# Designing a minibinder against a LysR substrate-binding domain, change by change

Target, a LysR substrate-binding domain-containing protein from Citrobacter sp.: MLISYSPLHNQNLTVRKVKRVWMDVFATPEFSKRHPFTTPEELALYPFILLSSMTDYSYNNVLGFIHVEAAEIEIVTVSGELSFDNIYTAINCCRNGMGYLLTSQLLLKNTMGIISTLPSEWEGFIDCYIIYRNRKNLPLCVQRLLDYIIELMTEGWRPNK

Starting binder, a 63-residue minibinder: SDEDVYNILKFHSQFFTLEMFRKFARSLSIEELEELLELAKRAGERAFRFEIRVIKEVLEEKS

Folding the sequences together gives this model.
Amino acid sequence: MLISYSPLHNQNLTVRKVKRVWMDVFATPEFSKRHPFTTPEELALYPFILLSSMTDYSYNNVLGFIHVEAAEIEIVTVSGELSFDNIYTAINCCRNGMGYLLTSQLLLKNTMGIISTLPSEWEGFIDCYIIYRNRKNLPLCVQRLLDYIIELMTEGWRPNK
Amino acid sequence: SDEDVYNILKFHSQFFTLEMFRKFARSLSIEELEELLELAKRAGERAFRFEIRVIKEVLEEKS
């Protein structure tokens, strides 16, 4: 069983689209003032804090944004010198003013020193897929973790508008 | 497989908080927690050091 952002390499697998996860762009107020942007395309000019790819050793640096009213999608390739395997260390890096970070507002609840920077006419997102092979070969505790993850994703992962 | 465990734990670590993982861990029995701890160590002790710490803390709570 594989969790992926992209279904492109999974022709022989059962693919189940789980959910679109809504995202925002965060930074310290100081970093944001030094790196102003009004459209997602401009984010390509500035340092981004990256997370490692789920499916290979590259980094997830292709970001999706949707214009709320026009329903138009803009794809932005970002770059940065700092990458991490988990969101916890990436958030700390962001709090130190080291770049922009795309993540969910829910992960930053009660986090001090970073602000939402994405203009209100835009929403960030990623599309998540679960690719089943054989669930029954997983240990029961891992099956329960997967069920918990799926439950969290189906409870309306969208932040309040 | 160890790869499947790695992928599931990594997905959680990129999209969910440690407090959400702690809530999940609290729902497990001691036996299930001990098994999950060994699986997380085999999948990547350095990569999952935060999750491993949470599992150990929940095991102490239940002892």

## The site

LysR-type proteins are bacterial transcription regulators, and this domain is the part that typically senses a small molecule. The binder sits on a largely greasy surface. Target helices supply Tyr88, Leu106, Cys141, Val142, Leu145, Ile149, Leu152 and Met153, while target strands add Ile3, Met23, Ile126 and Cys128. The polar spots are fewer: Ser52, the loop residues Ser53 and Asp85, and the positively charged Arg144.

In the starting model, helix 1 of the binder lies across much of this surface, helices 2 and 3 cover the Arg144 side, and helix 4 reaches Tyr88. All the structures here are models, and every verdict on binding is a prediction from a score computed on the modelled interface, not a measurement.

Each variant below is one change to the incumbent, meaning the best design up to that point. Try guessing each result before reading on.

## Helix 1: Phe11 and Lys10

Re: F11L on this binder — it is predicted to bind the target just like the incumbent, which stays in place. Phe11 is on helix 1, where its ring touches target Ile3, Tyr5, Met54, Cys128, Ile149 and Met153. Leu11 keeps Ile3, Tyr5, Ile149 and Met153 but gives up Met54 and Cys128. Nearby, binder Ile8 picks up target Leu146 and binder Phe16 picks up Met153, while binder Lys10 loses its hydrogen bond to the backbone of Ser53. The likely reason for the tie is that leucine, though smaller, is still hydrophobic among mostly hydrophobic neighbors.

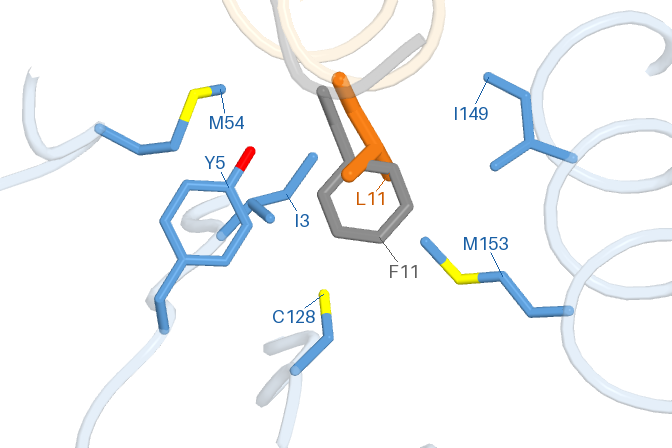
Close-up of F11L with target residues Ile3, Tyr5, Met54, Cys128, Ile149 and Met153; the old side chain is gray, the new one orange and the target's residues blue. Dashes in these pictures mark polar contacts in a single prediction; the discussion ignores those that don't recur across predictions.

The effect of K10N on binding, judged against the incumbent, is predicted to be neutral, so nothing is carried forward. Lys10 is next door on helix 1. Its side chain hydrogen-bonds to target Ser52 and to the backbone of Ser53, and it lies against Met54. Asn10 trades all of that for target Asp85, which it touches while hydrogen-bonding to its backbone. Around it, binder Tyr6 gains Met54 and a hydrogen bond to Asp85, and binder Asn7 gains one to Thr55. On the other side of the ledger, Phe11 loses Met54, Phe16 loses Ile149, and Ser13 loses a backbone-to-backbone hydrogen bond with Ile87. One polar side chain replaces another here, and the gains and losses plausibly cancel.

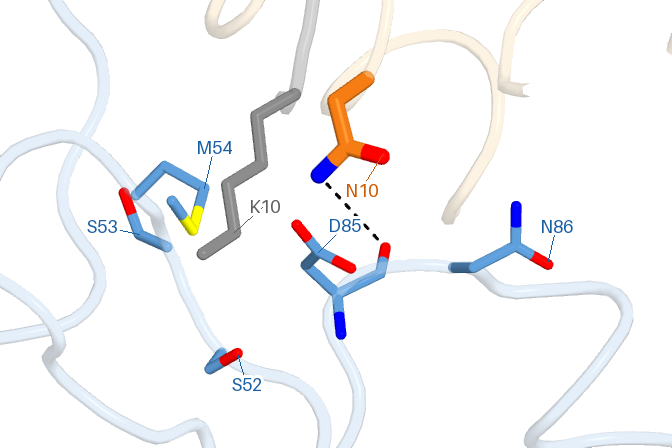
Close-up of K10N with target residues Ser52, Ser53, Met54, Asp85 and Asn86.

## Facing Arg144 and Tyr88

Once E32R is in the sequence, affinity is predicted to be lower, and the incumbent stays. Glu32 is on helix 3 of the binder, where it contacts target Arg144 and forms a salt bridge with it. Arg32 loses that partner and rests on target Leu140 and Cys141 instead. Farther away, binder Gln14 also loses its hydrogen bond to the backbone of Asp85. Charge is the probable culprit: a negative side chain suits Arg144, while a second positive one should be repelled by it.

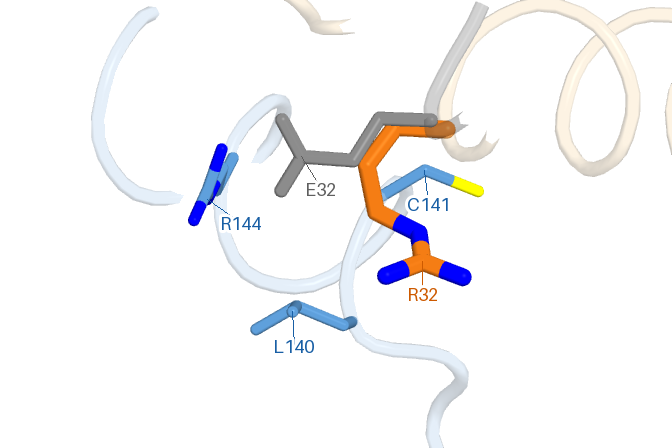
Close-up of E32R with target residues Leu140, Cys141 and Arg144.

Re: L18D on this binder — it is predicted to bind the target far more loosely, and it is dropped. Leu18 is on helix 2 and lies against target Tyr88. Asp18 does find hydrogen bonds to Tyr88, one from its side chain and one from its backbone. Elsewhere, binder Leu9 comes away from target Leu145, His12 from Ile149, and Gln14 loses its hydrogen bond to Tyr5, with only a touch between Asn7 and Met1 in return. The new hydrogen bonds apparently don't repay the cost of putting a charge where a hydrophobic side chain was.

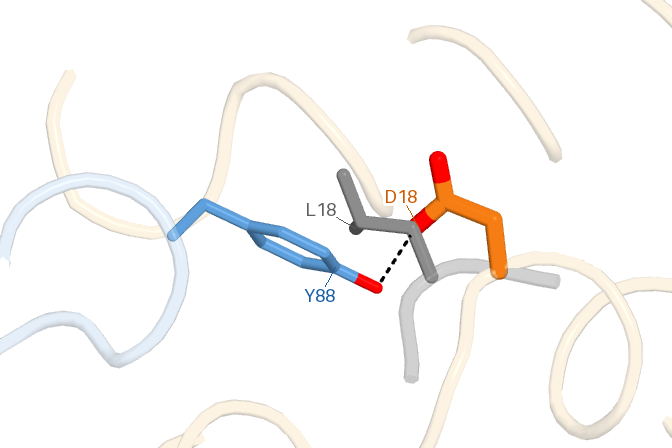
Close-up of L18D with target residue Tyr88.

The effect of L18M on binding, judged against the incumbent, is predicted to be a reduction, so Leu18 stays. This one is harder to read, because Met18 still lies against target Tyr88, just as leucine does. The visible losses are elsewhere on the binder: Lys10 drops its hydrogen bond to the backbone of Ser53, and Gln14 drops its bonds to Tyr5 and to the backbone of Asp85. Binder Phe50 gains a contact with Asn86. Methionine is longer and more flexible than leucine, which may be part of the answer, but the contacts at position 18 don't show it.

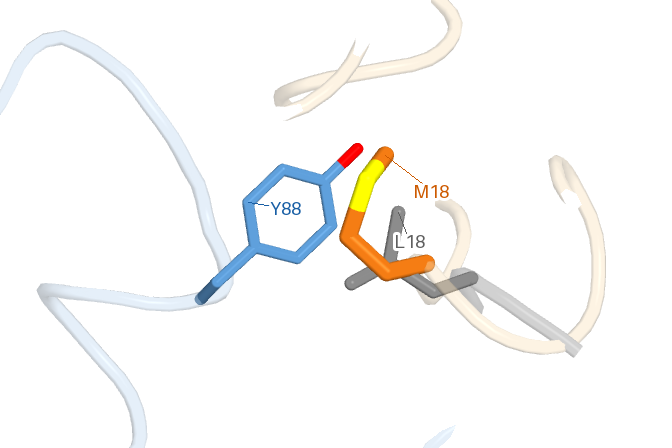
Close-up of L18M with target residue Tyr88.

Once L18I is in the sequence, affinity is predicted to be unchanged, and the incumbent carries on. Ile18 meets target Tyr88 as Leu18 does, and no other contact shifts. That makes sense, since isoleucine and leucine are equally greasy and close to the same size.

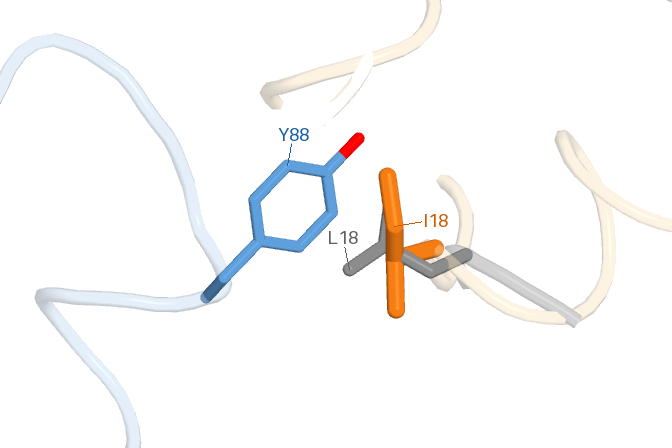
Close-up of L18I with target residue Tyr88.

## Ile8, Phe50 and Glu32

Re: I8V on this binder — the prediction is that it binds the target just like the incumbent, so the sequence stays put. Ile8 is on helix 1 and touches target Leu138 and Leu145. Val8 keeps Leu145, leaves Leu138, and meets Val142 and Leu146. A slightly smaller aliphatic side chain still has greasy neighbors to choose from, which probably explains the tie.

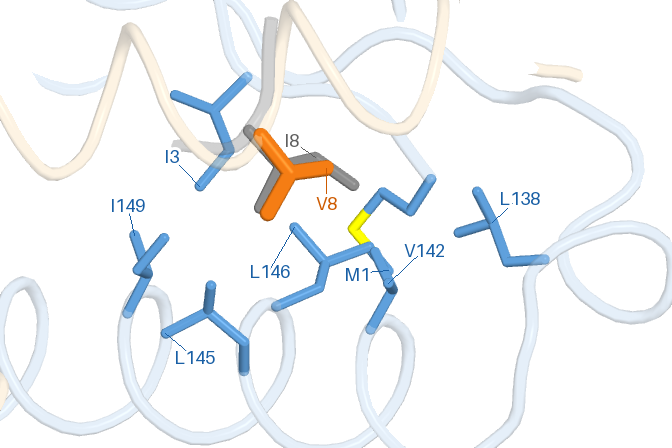
Close-up of I8V with target residues Met1, Ile3, Leu138, Val142, Leu145, Leu146 and Ile149.

The effect of F50L on binding, judged against the incumbent, is predicted to be a reduction, and Phe50 is kept. This residue is on helix 4, with its ring against target Tyr88 and Thr89. Leu50 holds on to Tyr88 but no longer reaches Thr89. Binder Asn7 gains a contact with Met54, which doesn't seem to compensate. Leucine is smaller and has no aromatic ring to set beside Tyr88, so it likely covers this spot less well.

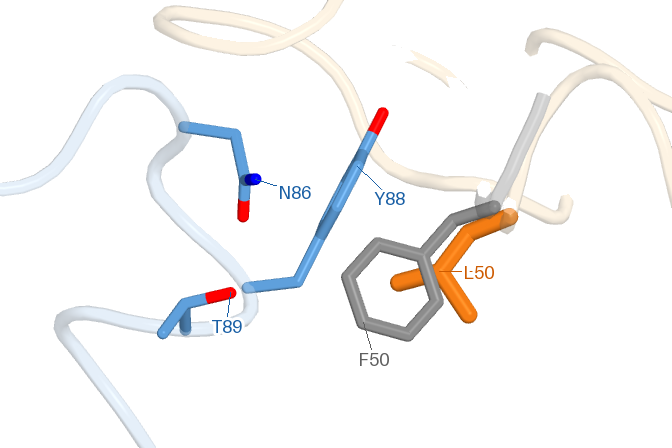
Close-up of F50L with target residues Asn86, Tyr88 and Thr89.

Once E32D is in the sequence, affinity is predicted to be unchanged, so Glu32 remains. Asp32 keeps the salt bridge with target Arg144 and adds a contact with Cys141. Compare this with E32R at the same position: the side chain gets shorter but the negative charge survives, and that charge is plausibly what matters.

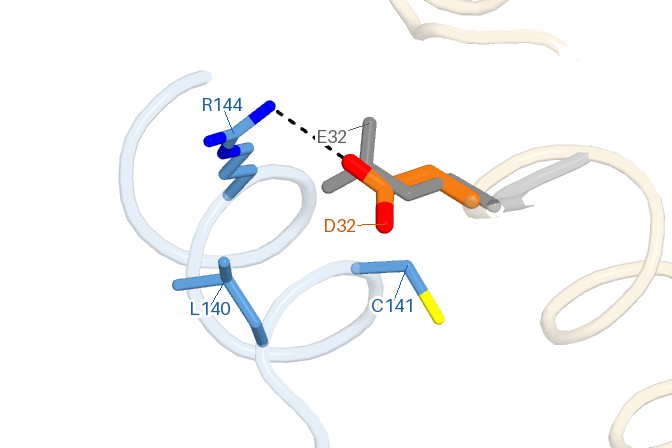
Close-up of E32D with target residues Leu140, Cys141 and Arg144.

## Phe11 and Ser13

Re: F11P on this binder — it is predicted to bind the target more loosely, and the incumbent holds. Of Phe11's target contacts, Pro11 retains only Met54 and Met153. Lys10 loses its hydrogen bonds to Ser52 and to the backbone of Ser53, and Gln14 loses the one to Tyr5. There are some gains, with Ile8 touching target Tyr132 and Leu146 and His12 hydrogen-bonding to Tyr148. Proline fits poorly inside a helix, and that probably hurts here, whereas F11L left the helix a residue it tolerates well.

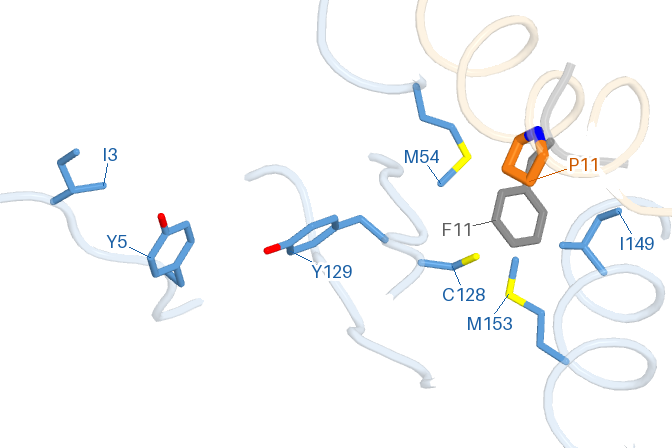
Close-up of F11P with target residues Ile3, Tyr5, Met54, Cys128, Tyr129, Ile149 and Met153.

The effect of S13Y on binding, judged against the incumbent, is predicted to be a reduction, so Ser13 stays. Ser13, also on helix 1, touches target Tyr88 and shares a backbone-to-backbone hydrogen bond with Ile87. Tyr13 makes more contacts of its own, with Asn86, Ile87 and Tyr88, but that backbone bond is gone. Lys10 also loses its hydrogen bonds to Ser52 and the backbone of Ser53, and Phe11 loses Met54. Tyrosine is much larger than serine, and its bulk may be disturbing its neighbors.

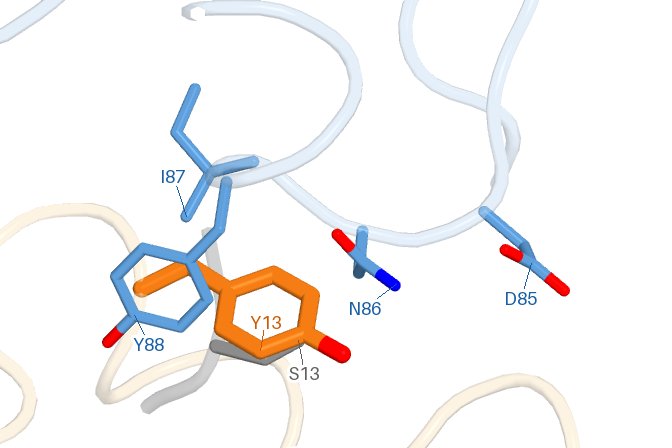
Close-up of S13Y with target residues Asp85, Asn86, Ile87 and Tyr88.

## Leu36, position 10 and Ala47

Once L36M is in the sequence, affinity is predicted to be higher, and this variant becomes the new incumbent. Leu36 is on helix 3, where it touches only target Cys141. Met36 keeps Cys141 and adds Val142 and Leu145. Methionine is long, flexible and hydrophobic, so it can probably cover more of this greasy patch than leucine does.

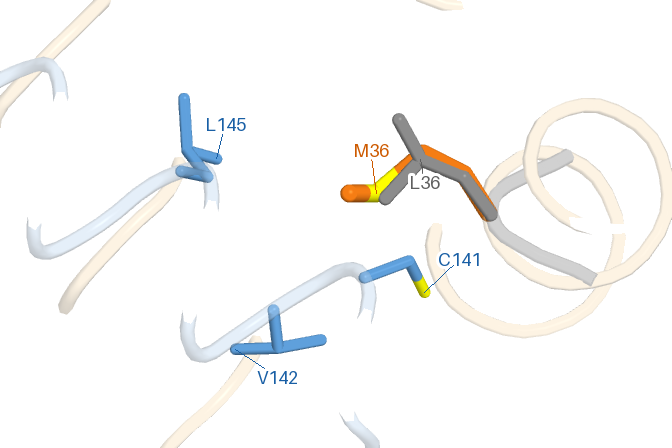
Close-up of L36M with target residues Cys141, Val142 and Leu145.

Re: K10W on this binder — it is predicted to bind the target more tightly, so it joins L36M in the incumbent. Lys10 has its hydrogen bonds to Ser52 and the backbone of Ser53, plus contacts with Ser52 and Met54. Trp10 gives up the hydrogen bonds and spreads over target Leu51, Ser52, Ser53 and Asp85. Binder Tyr6 now touches Met54 and hydrogen-bonds to its backbone, and Glu3 reaches Thr55. There is a price: Phe11 loses Met54, and Ser13 loses both Tyr88 and its backbone bond with Ile87. The large aromatic surface of tryptophan is the likeliest source of the gain, something asparagine at this position could not offer.

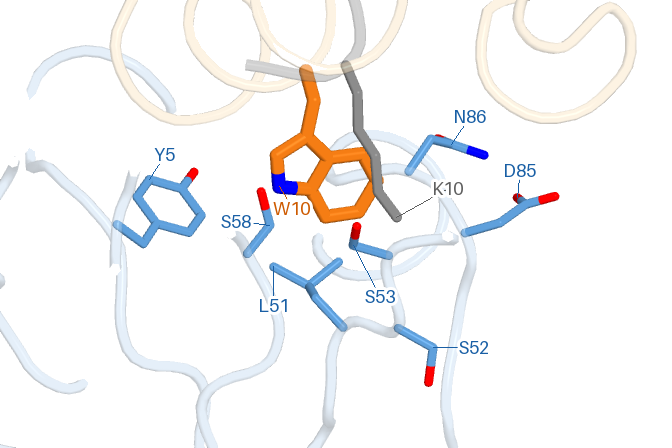
Close-up of K10W with target residues Tyr5, Leu51, Ser52, Ser53, Ser58, Asp85 and Asn86.

The effect of A47G on binding, judged against the new incumbent, is predicted to be a reduction, so Ala47 is kept. Ala47 is in the loop before helix 4 and touches target Asp85. Gly47 has only a faint contact with Asn86, and binder Trp10 and Arg46 both come away from Asp85. Glu51 gains a hydrogen bond to Tyr88. Glycine has no side chain and makes a loop more flexible, which may be why contacts around Asp85 loosen.

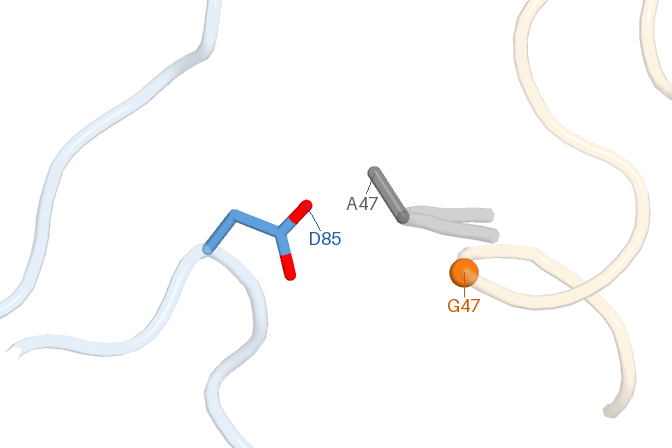
Close-up of A47G with target residue Asp85.

## Leu18, Gln14, Met20 and Phe11

Once L18F is in the sequence, affinity is predicted to be far lower, and Leu18 stays. Phe18 still lies against target Tyr88 and even gains a backbone hydrogen bond to it. Binder Phe15 picks up Ile126, while Met20 loses Leu152. Those contacts don't account for so large a drop. Phenylalanine's extra bulk is a reasonable suspect, given that isoleucine, close in size to leucine, was tolerated.

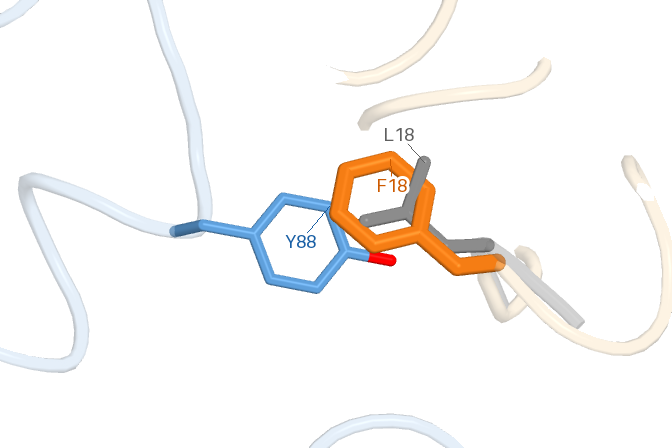
Close-up of L18F with target residue Tyr88.

Re: Q14M on this binder — it is predicted to bind the target just like the incumbent, which is kept. In the current model, Gln14 on helix 1 only grazes target Leu51, Ile87, Thr103 and Leu107. Met14 settles more firmly on Leu51. Binder Trp10 gains a hydrogen bond to Tyr5, Phe11 touches Ser4, and Phe15 touches Ile126. With so little contact from Gln14 to begin with, the position may simply have little influence.

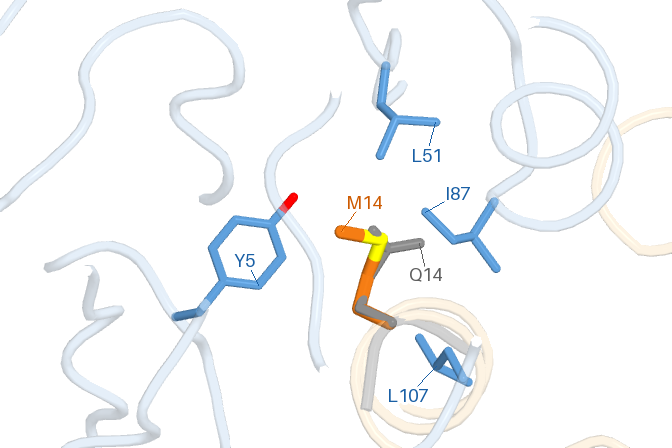
Close-up of Q14M with target residues Tyr5, Leu51, Ile87 and Leu107.

The effect of M20F on binding, judged against the incumbent, is predicted to be a reduction, so Met20 stays. Met20 is on helix 2, touching target Leu106 and Leu152 while its backbone hydrogen-bonds to Tyr148. Phe20 keeps Leu106 and the backbone bond but loses Leu152. The stiffer ring probably adapts less well than methionine's flexible chain.

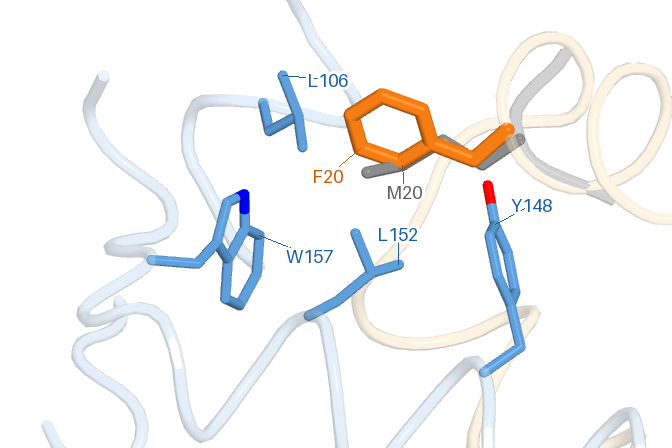
Close-up of M20F with target residues Leu106, Tyr148, Leu152 and Trp157.

Once Q14L is in the sequence, affinity is predicted to be unchanged, and Gln14 remains. Leu14 grazes the same four target residues as glutamine, and the only other difference is that Phe15 gains Ile126. As with Q14M, a greasy side chain neither helps nor hurts, in keeping with a lightly engaged position.

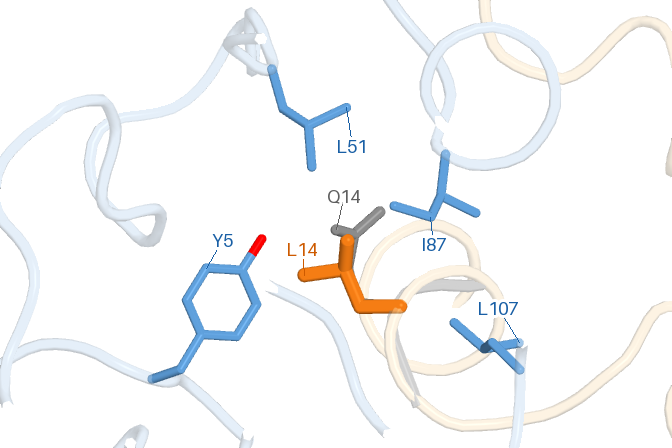
Close-up of Q14L with target residues Tyr5, Leu51, Ile87 and Leu107.

Re: F11I on this binder — the prediction is that it binds the target just like the incumbent, so Phe11 is retained. In this background Phe11 touches target Cys128, Ile149 and Met153. Ile11 keeps Cys128 and swaps the other two for Met1 and Ile130. Ile8 gains Leu138 and Phe15 gains Met153. As with F11L, one hydrophobic side chain seems to stand in for another.

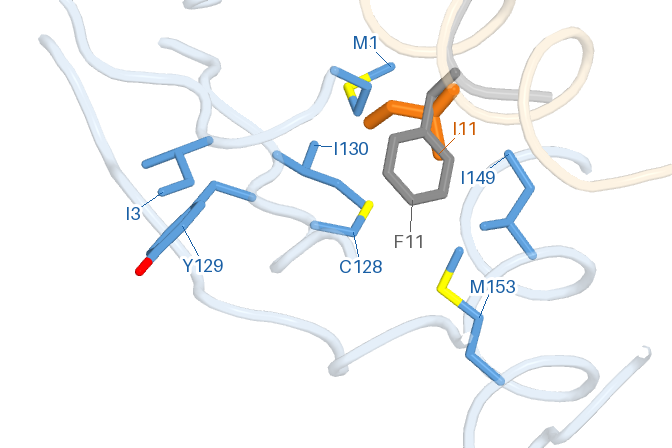
Close-up of F11I with target residues Met1, Ile3, Cys128, Tyr129, Ile130, Ile149 and Met153.

## The finished design

The overall best is the starting binder carrying L36M + K10W, and it is predicted to bind far better than the start. Each change is predicted to help when it is added, though K10W is only tried with L36M already present.

Final binder: SDEDVYNILWFHSQFFTLEMFRKFARSLSIEELEEMLELAKRAGERAFRFEIRVIKEVLEEKS

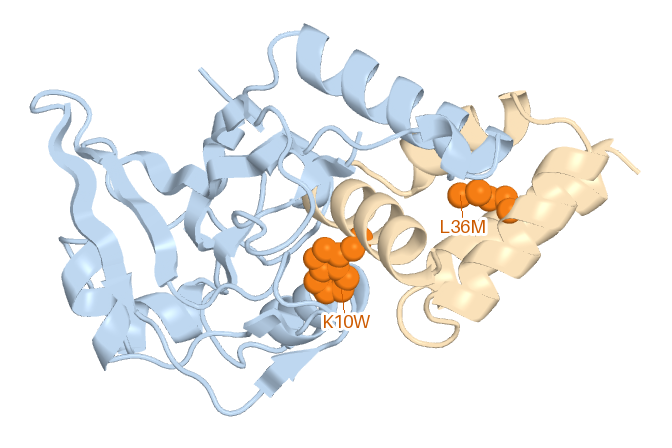
The whole final complex, with the target in pale blue, the binder in pale orange and the side chains that differ from the start shown as orange spheres.

## What this target wants from a binder

The predictions favor hydrophobic cover over most of the site, with charge placed only where the target has an opposite charge.

On helix 1, position 10 favors a broad aromatic such as tryptophan over the Ser52, Ser53 and Asp85 region; lysine and asparagine look equivalent to each other. Position 11 accepts phenylalanine, leucine or isoleucine, but not proline. Position 8 takes isoleucine or valine. Position 13 is better small than filled with tyrosine, and position 14 tolerates glutamine, methionine or leucine.

On helix 2, position 18 favors leucine or isoleucine against Tyr88. Methionine is worse there, and aspartate and phenylalanine are much worse, for reasons the contacts only partly show. Position 20 favors methionine over phenylalanine.

On helix 3, position 36 favors methionine over leucine, and position 32 wants a negative charge facing Arg144. Near Asp85 and Tyr88, alanine at 47 beats glycine, and phenylalanine at 50 beats leucine.

What to avoid, then, is a positive charge facing Arg144, a proline within helix 1, and a charged or bulkier side chain at position 18. Counting contacts is not enough either: S13Y gains contacts at its own position and is still predicted to be worse.